Researcher: This site on mycobacterial Wag31 mixes charged and hydrophobic side chains along its helices, so a binder must offset the cost of stripping water from any charges it covers.

The target is MGDGELTAEDLRNVTFEKPPWGKRGYDEKSVQDFVALAARRLDGRGHLSAEDVRAVRFNKPPFGKRGFDEQQVDALLDDIAAAIADLDA

The starting nanobody, numbered sequentially, is QVQLQESGGGLVQPGGSLRLSCAASGRISSDSSMSWFRQAPGKEREFVATAVWDLDTPFYADSVQGRFTVSRDNAKNTVYLQMNSLKPEDTAVYYCAILLDGFSRTRPDYWGQGTQVTVSS

Predicted starting complex, target first:
Amino acid sequence: MGDGELTAEDLRNVTFEKPPWGKRGYDEKSVQDFVALAARRLDGRGHLSAEDVRAVRFNKPPFGKRGFDEQQVDALLDDIAAAIADLDA
Amino acid sequence: QVQLQESGGGLVQPGGSLRLSCAASGRISSDSSMSWFRQAPGKEREFVATAVWDLDTPFYADSVQGRFTVSRDNAKNTVYLQMNSLKPEDTAVYYCAILLDGFSRTRPDYWGQGTQVTVSS
């Protein structure tokens, strides 16, 4: 994960744990699609901004699904926003 | 060059529904996103919703999450905005917009002319 800049390949390989017992996380497909957009930006494509990343909201997963752990996703979003902000600087 | 034409606006009572359409002419790539923005009187234009052409999940502004649904008909280069549970606060001119390369909530490449939605009893 690295001692360097977050890369598109890092995002394409990222995984998340399920949320803690008794909690529901973020919808998996929504997170996966957004991380795909972020990876495109780190590859130099598109216009996703740090502000877009900070503004994103995810639904809870469908009935019967637990989703991805919110704290892990939020931490990655912070890293993504920082990486994109560095590209724009 | 892409041209966008919105339709479907109108007057509706609170709690009602409307469906907006936006047809694009010109070439649209799989990396494009088609989005809805709106501008209420005296306010800045704000993001409402987007569909990225090659992804499954639309993205929505907090204020419309759960009430509005974006769908698309790729064969017709058309995006739809189904607006349910409308509130007076949803009154605005709604603009269709396209970003030819990726997604941005703030910087589309082309804008439509807009369609008025008024929610009032």

Modeller: All structures and binding outcomes here are computed predictions, not measurements.

Researcher: The first variant puts glycine in place of Ser32, phenylalanine in place of Asp54 and serine in place of Leu99. Ser32 has no steady contact, CDR2's Asp54 salt-bridges target Arg40, and CDR3's Leu99 rests against target His47. Is it a better binder?

Modeller: Yes, it is predicted to be better and becomes the incumbent, the design subsequent edits build on. Phe54 lies against target Arg40, which binder Asp101 now salt-bridges. Gly32 and Ser99 make no steady contact, and some packing on target Leu37 disappears. Giving the arginine both cover and a countercharge may help, but no edit is isolated.

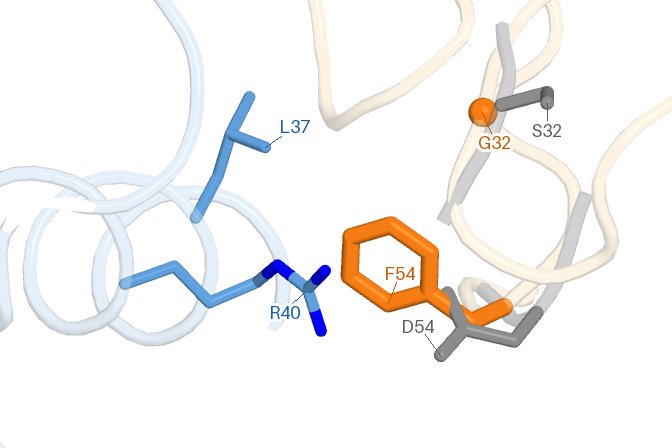
Phenylalanine in place of Asp54 and glycine in place of Ser32, old side chains gray and new orange, with target Leu37 and Arg40 blue. Only one of the repeated predictions is pictured each time, with dashes for its possible hydrogen bonds; the text goes by what most predictions agree on, which may be fewer bonds.

Researcher: Take tyrosine in place of both Asp31 and Asp101, and leucine in place of Thr57. Both aspartates pair with target Arg40, while Thr57 hydrogen-bonds to target Asp33. Gain, loss or neutral?

Modeller: A large predicted loss, with no reliable placement on the target. Removing three polar partners together may explain it.

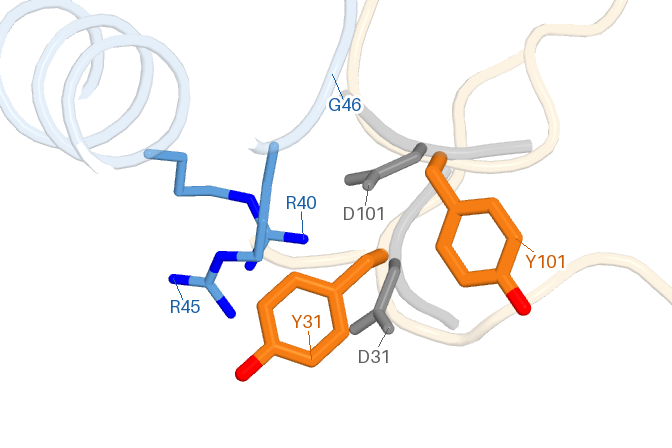
Tyrosines in place of Asp31 and Asp101, overlaid near target Arg40, Arg45 and Gly46.

Researcher: With alanine in place of both Ser33, which lacks steady contacts, and Phe54, which covers target Arg40, is the target held more firmly?

Modeller: No, less firmly in the prediction. Neither alanine makes steady contact, suggesting that the ring's packing is missed.

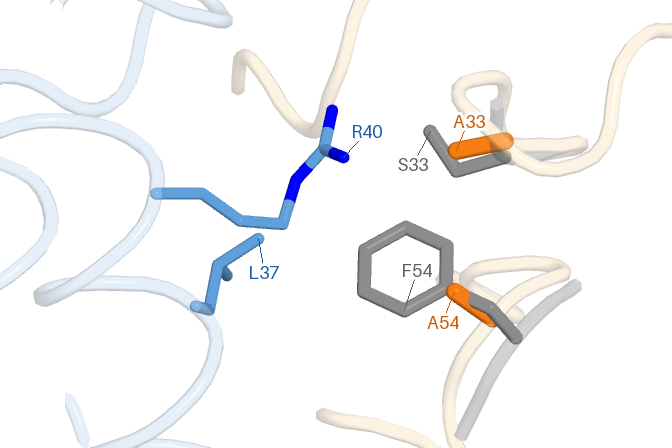
Alanines in place of Phe54 and Ser33, with target Leu37 and Arg40.

Researcher: Consider valine in place of Leu55, serine in place of Phe59 and lysine in place of Arg105. Leu55 touches target Asp33, Phe59 meets target Asp33, Phe34 and Val56, and Arg105 pairs with target Asp52. Is binding enhanced?

Modeller: No, predicted binding is greatly diminished, and no convincing complex emerges. Lost hydrophobic surface could contribute.

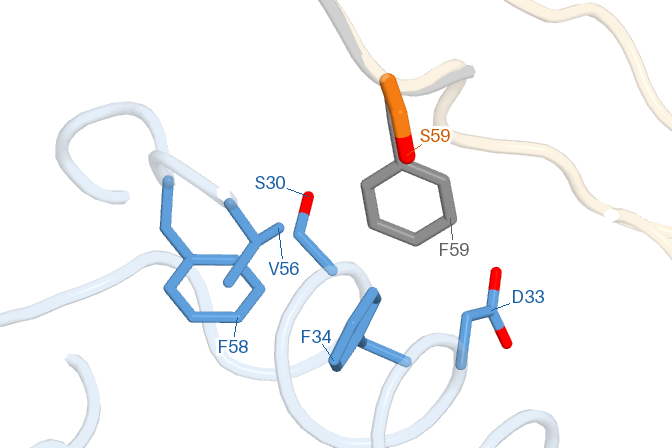
Serine in place of Phe59, overlaid near target Asp33, Phe34 and Val56.

Researcher: What about tyrosine in place of Asp31 and asparagine in place of Thr57, the respective partners of target Arg40 and Asp33? A better binder?

Modeller: No, a far poorer one by prediction, with its position uncertain. Keeping binder Asp101 apparently cannot make up for these edits.

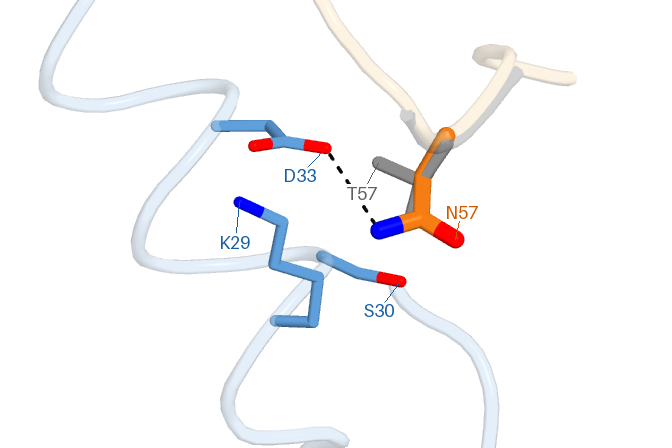
Asparagine in place of Thr57, with target Lys29, Ser30 and Asp33.

Researcher: How would you label phenylalanine in place of Pro108, a CDR3 residue without steady target contact?

Modeller: A predicted gain, making this the incumbent. Phe108 has no steady contact either, so contacts don't explain it. An effect on loop shape is possible.

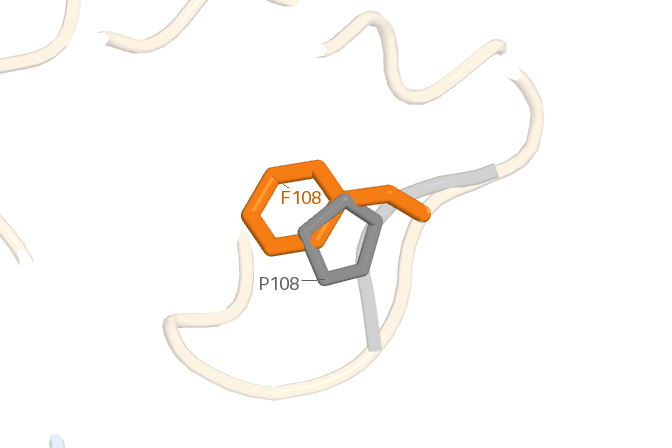
Phenylalanine in place of Pro108, with no target residue close enough to draw.

Researcher: Phe54 now lies against target Leu37 and Arg40. Does glutamate in place of Phe54 tighten the hold?

Modeller: No, the modelled hold is much weaker, although Glu54 salt-bridges target Arg40. Binder Asp31 and Asp101 already pair with that arginine, so nonpolar cover is probably worth more than another acid.

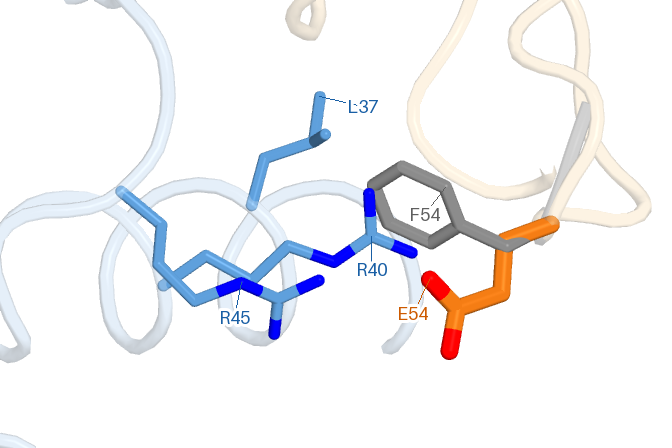
Glutamate in place of Phe54, with target Leu37, Arg40 and Arg45.

Researcher: Next come phenylalanine in place of Asp31, alanine in place of Asp56 and proline in place of Gly102. Asp31 pairs with target Arg40 and Arg45, Asp56 pairs with target Lys29, and Gly102 grazes target Leu37 and Arg40. Is binding enhanced?

Modeller: No, it is expected to fall sharply, and the binding geometry is unresolved. Lost salt bridges or a constrained loop could be responsible.

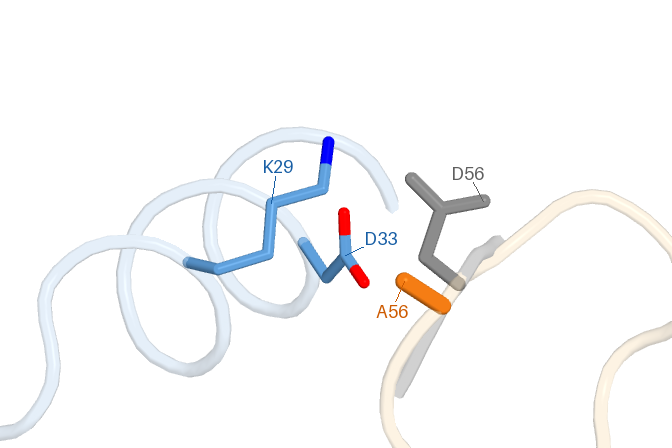
Alanine in place of Asp56, overlaid near target Lys29 and Asp33.

Researcher: CDR3's Phe103 touches target Leu37 and shares a backbone hydrogen bond with target Leu48. Does leucine in place of Phe103 make a better binder?

Modeller: No, it is predicted to be far poorer. Both contacts survive, but binder Asp101 loses its bridge to target Arg45, and binder Arg105 its backbone bond to target Asp52. The ring may brace the loop.

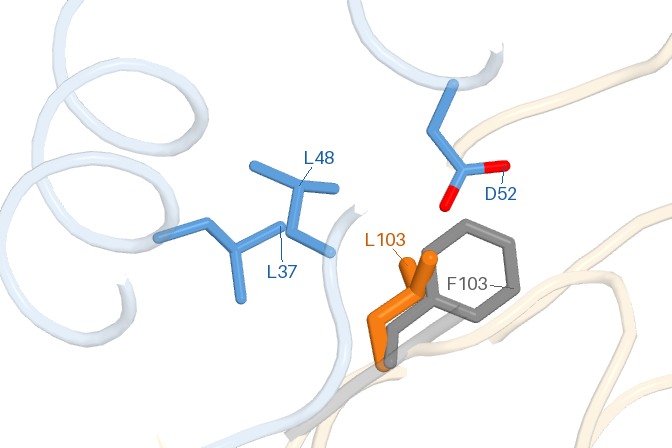
Leucine in place of Phe103, with target Leu37, Leu48 and Asp52.

Researcher: Take lysine in place of Phe59 and glutamine in place of Asp101. Phe59 contacts target Asp33 and Phe34, while Asp101 bridges target Arg40 and Arg45 and hydrogen-bonds to target Gly46's backbone. Gain, loss or neutral?

Modeller: A large computed loss, without a trustworthy pose. Adding charge beside a hydrophobic patch and removing it beside the arginines could both hurt.

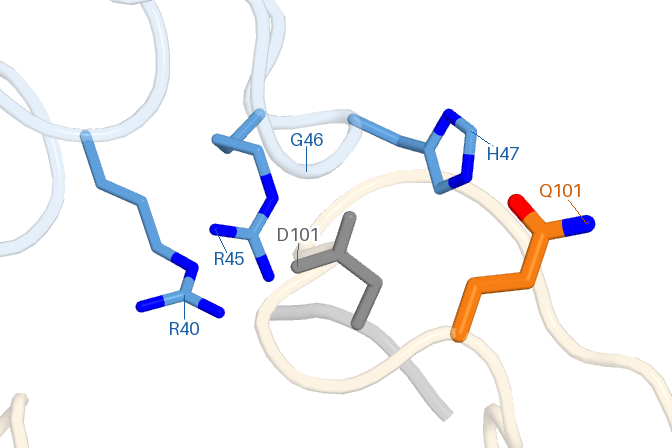
Glutamine in place of Asp101, overlaid near target Arg40, Arg45 and Gly46.

Researcher: With glutamate in place of Asp56, target Lys29's partner, and isoleucine in place of Asp101, the arginines' partner, is the target bound more firmly?

Modeller: No, far less firmly in the model, and the contacts are uncertain. Glutamate preserves charge, so isoleucine is the likelier cause.

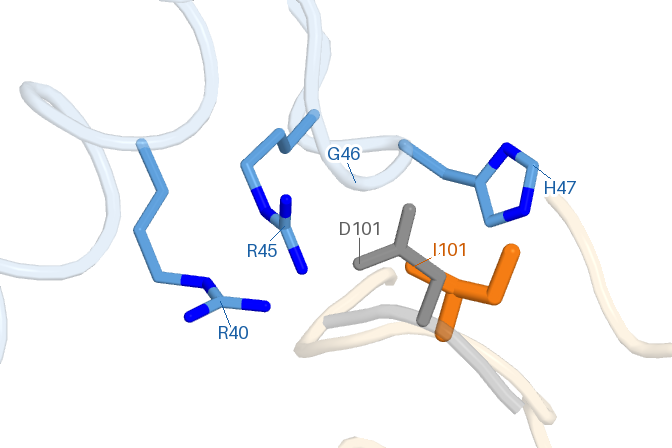
Isoleucine in place of Asp101, with target Arg40, Arg45 and Gly46.

Researcher: Consider glutamate in place of Asp31, tyrosine in place of Phe54 and alanine in place of Gly102. All three originals border target Arg40. Is binding enhanced?

Modeller: No, computed binding drops steeply, with no dependable arrangement. Each edit adds bulk, which may crowd that arginine.

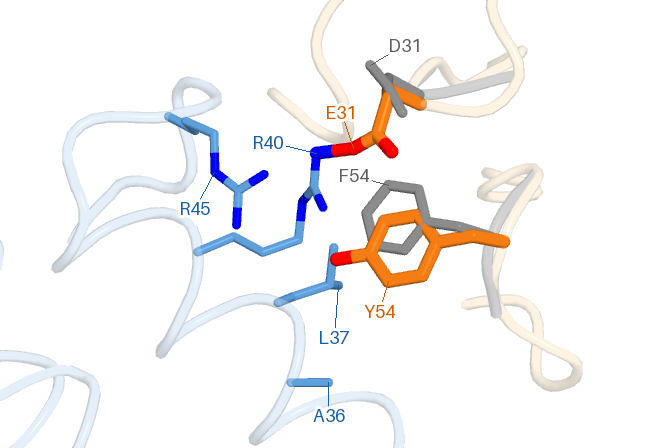
Glutamate in place of Asp31 and tyrosine in place of Phe54, with target Leu37, Arg40 and Arg45.

Researcher: Phe59 meets target Asp33 and Phe34, and Arg107 hydrogen-bonds to target His47. Is the binder better with leucine in place of each?

Modeller: No, it is predicted to be poorer. Leu59 keeps only target Phe34, and Leu107 touches target His47 without the hydrogen bond. Either loss might matter.

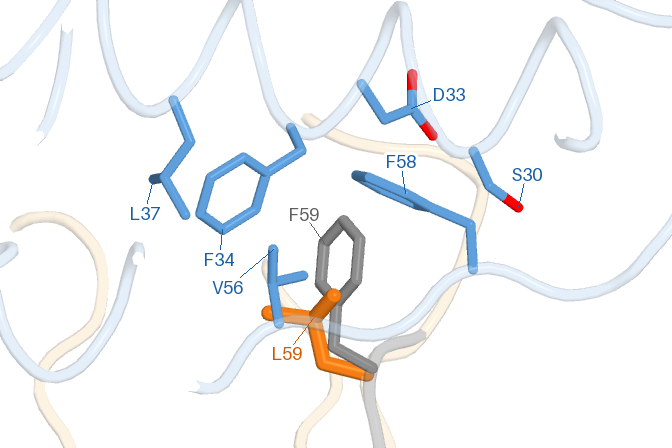
Leucine in place of Phe59, with target Asp33, Phe34 and Leu37.

Researcher: Now take glutamate in place of Phe54, tryptophan in place of Thr57 and leucine in place of Ser104. Their target contacts include Arg40, Asp33 and His47, respectively. Which label applies?

Modeller: A large predicted loss, with no settled pose. Glu54 is already harmful alone, so the other edits cannot be judged.

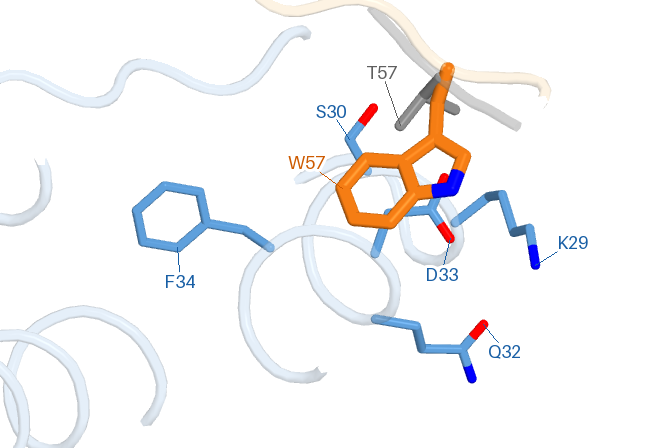
Tryptophan in place of Thr57, overlaid near target Lys29, Ser30 and Asp33.

Researcher: Does aspartate in place of Arg107, which leans on and hydrogen-bonds to target His47, give a firmer hold?

Modeller: No, the predicted hold is weaker. Asp107 retains both interactions, so the contacts leave this unexplained.

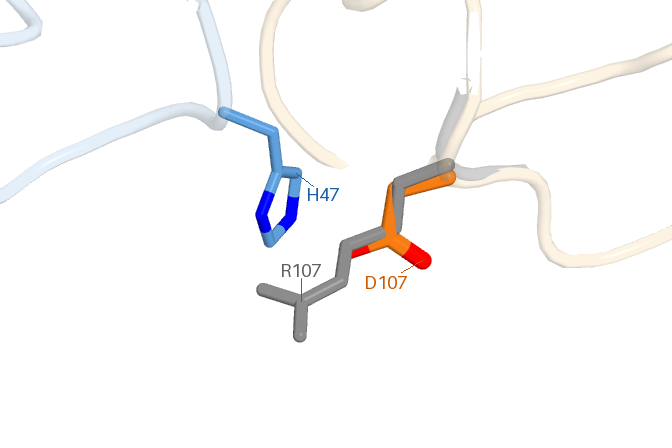
Aspartate in place of Arg107, with target His47.

Researcher: Phe54 covers target Leu37 and Arg40, and Thr57 nestles against target Lys29, Ser30 and Asp33. Do isoleucine in place of Phe54 and proline in place of Thr57 enhance binding?

Modeller: No, modelled binding is greatly diminished, with no credible placement. Proline lacks threonine's hydroxyl and backbone NH, which probably costs the hydrogen bonds to target Asp33, though isoleucine may contribute.

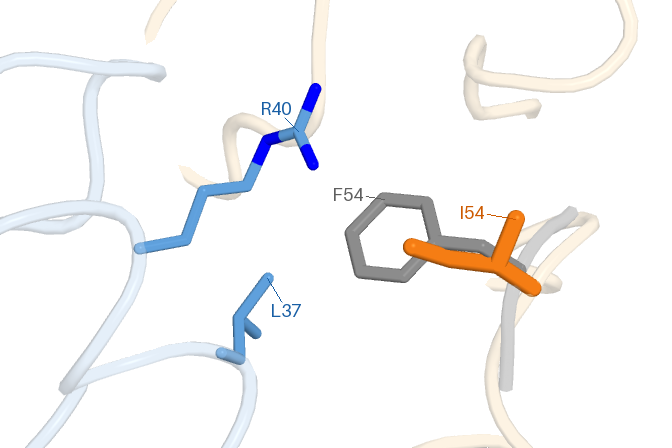
Isoleucine in place of Phe54, overlaid near target Leu37 and Arg40.

Researcher: Consider isoleucine in place of Phe59, which contacts target Asp33 and Phe34, and threonine in place of Ser99, which brushes target His47. A better binder?

Modeller: Yes, better by prediction, and it becomes the incumbent. Ile59 only grazes target Phe34 and Leu37, as Thr99 does target His47. Binder Leu55 gains packing against target Leu37, and binder Phe103 against target Leu48 and Asp52, though its backbone bond goes. The benefit may come from neighbours resettling, and neither edit can claim it alone.

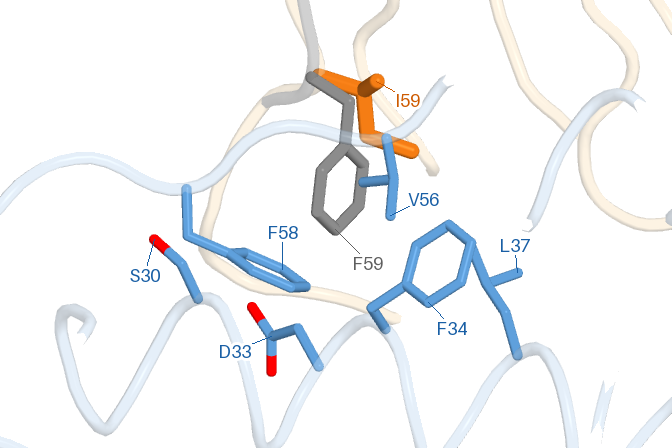
Isoleucine in place of Phe59, with target Asp33, Phe34 and Leu37.

Researcher: Take glutamine in place of Thr57, bonded to target Asp33, and lysine in place of Arg105, lying against target Asp52 and Ala55. Gain, loss or neutral?

Modeller: A large predicted loss, leaving the complex ill-defined. Polarity and charge are preserved, so side-chain shape probably matters at one or both positions.

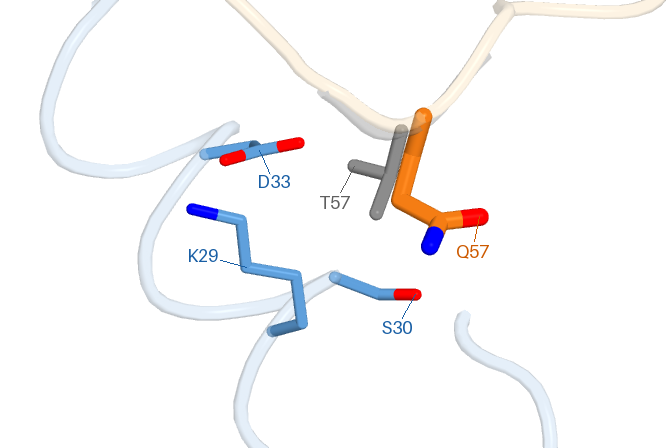
Glutamine in place of Thr57, with target Lys29, Ser30 and Asp33.

Researcher: Asp101 engages target Arg40 and the backbone of target Gly46. Does tryptophan in place of Asp101 enhance binding?

Modeller: No, predicted binding is much diminished. Trp101 merely skims target Gly46 and His47, and the missing salt bridge and hydrogen bond are the likely reason.

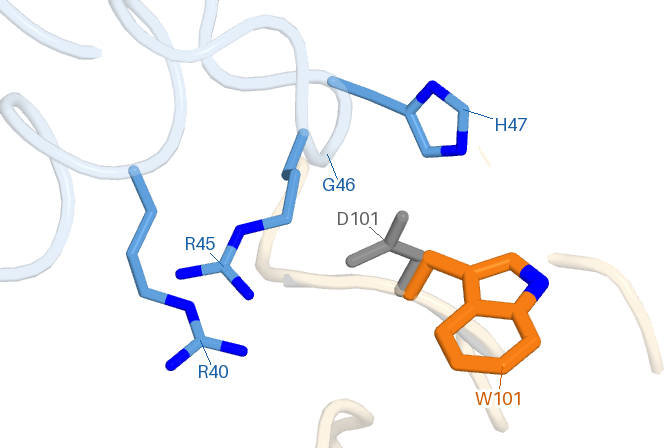
Tryptophan in place of Asp101, with target Arg40, Gly46 and His47.

Researcher: Which design is best overall?

Modeller: The one carrying Gly32, Phe54, Ile59, Thr99 and Phe108. It is predicted to bind far better than the start, with moderate confidence in its interface.

Its sequence is QVQLQESGGGLVQPGGSLRLSCAASGRISSDGSMSWFRQAPGKEREFVATAVWFLDTPIYADSVQGRFTVSRDNAKNTVYLQMNSLKPEDTAVYYCAITLDGFSRTRFDYWGQGTQVTVSS

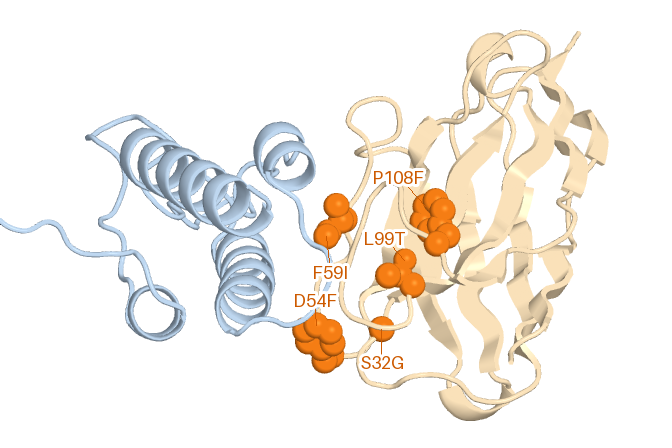
The final complex, target pale blue and binder pale orange, with side chains that differ from the start as orange spheres.

Researcher: What does this target want from a binder?

Modeller: The predictions favor a small acid at binder position 101, facing target Arg40 and Gly46, and phenylalanines at 54 and 103 around target Leu37. Single edits support these choices, along with arginine over aspartate at 107 and phenylalanine over proline at 108.

Combined edits suggest, less certainly, keeping binder Asp31, Asp56, Thr57 and Arg105 against target Arg40, Lys29, Asp33 and Asp52, respectively. Binder position 59 need not be aromatic, since isoleucine is favored alongside Thr99. The predictions argue against putting an acid at 54, shrinking Phe103, replacing Thr57 or giving up the charge at 101.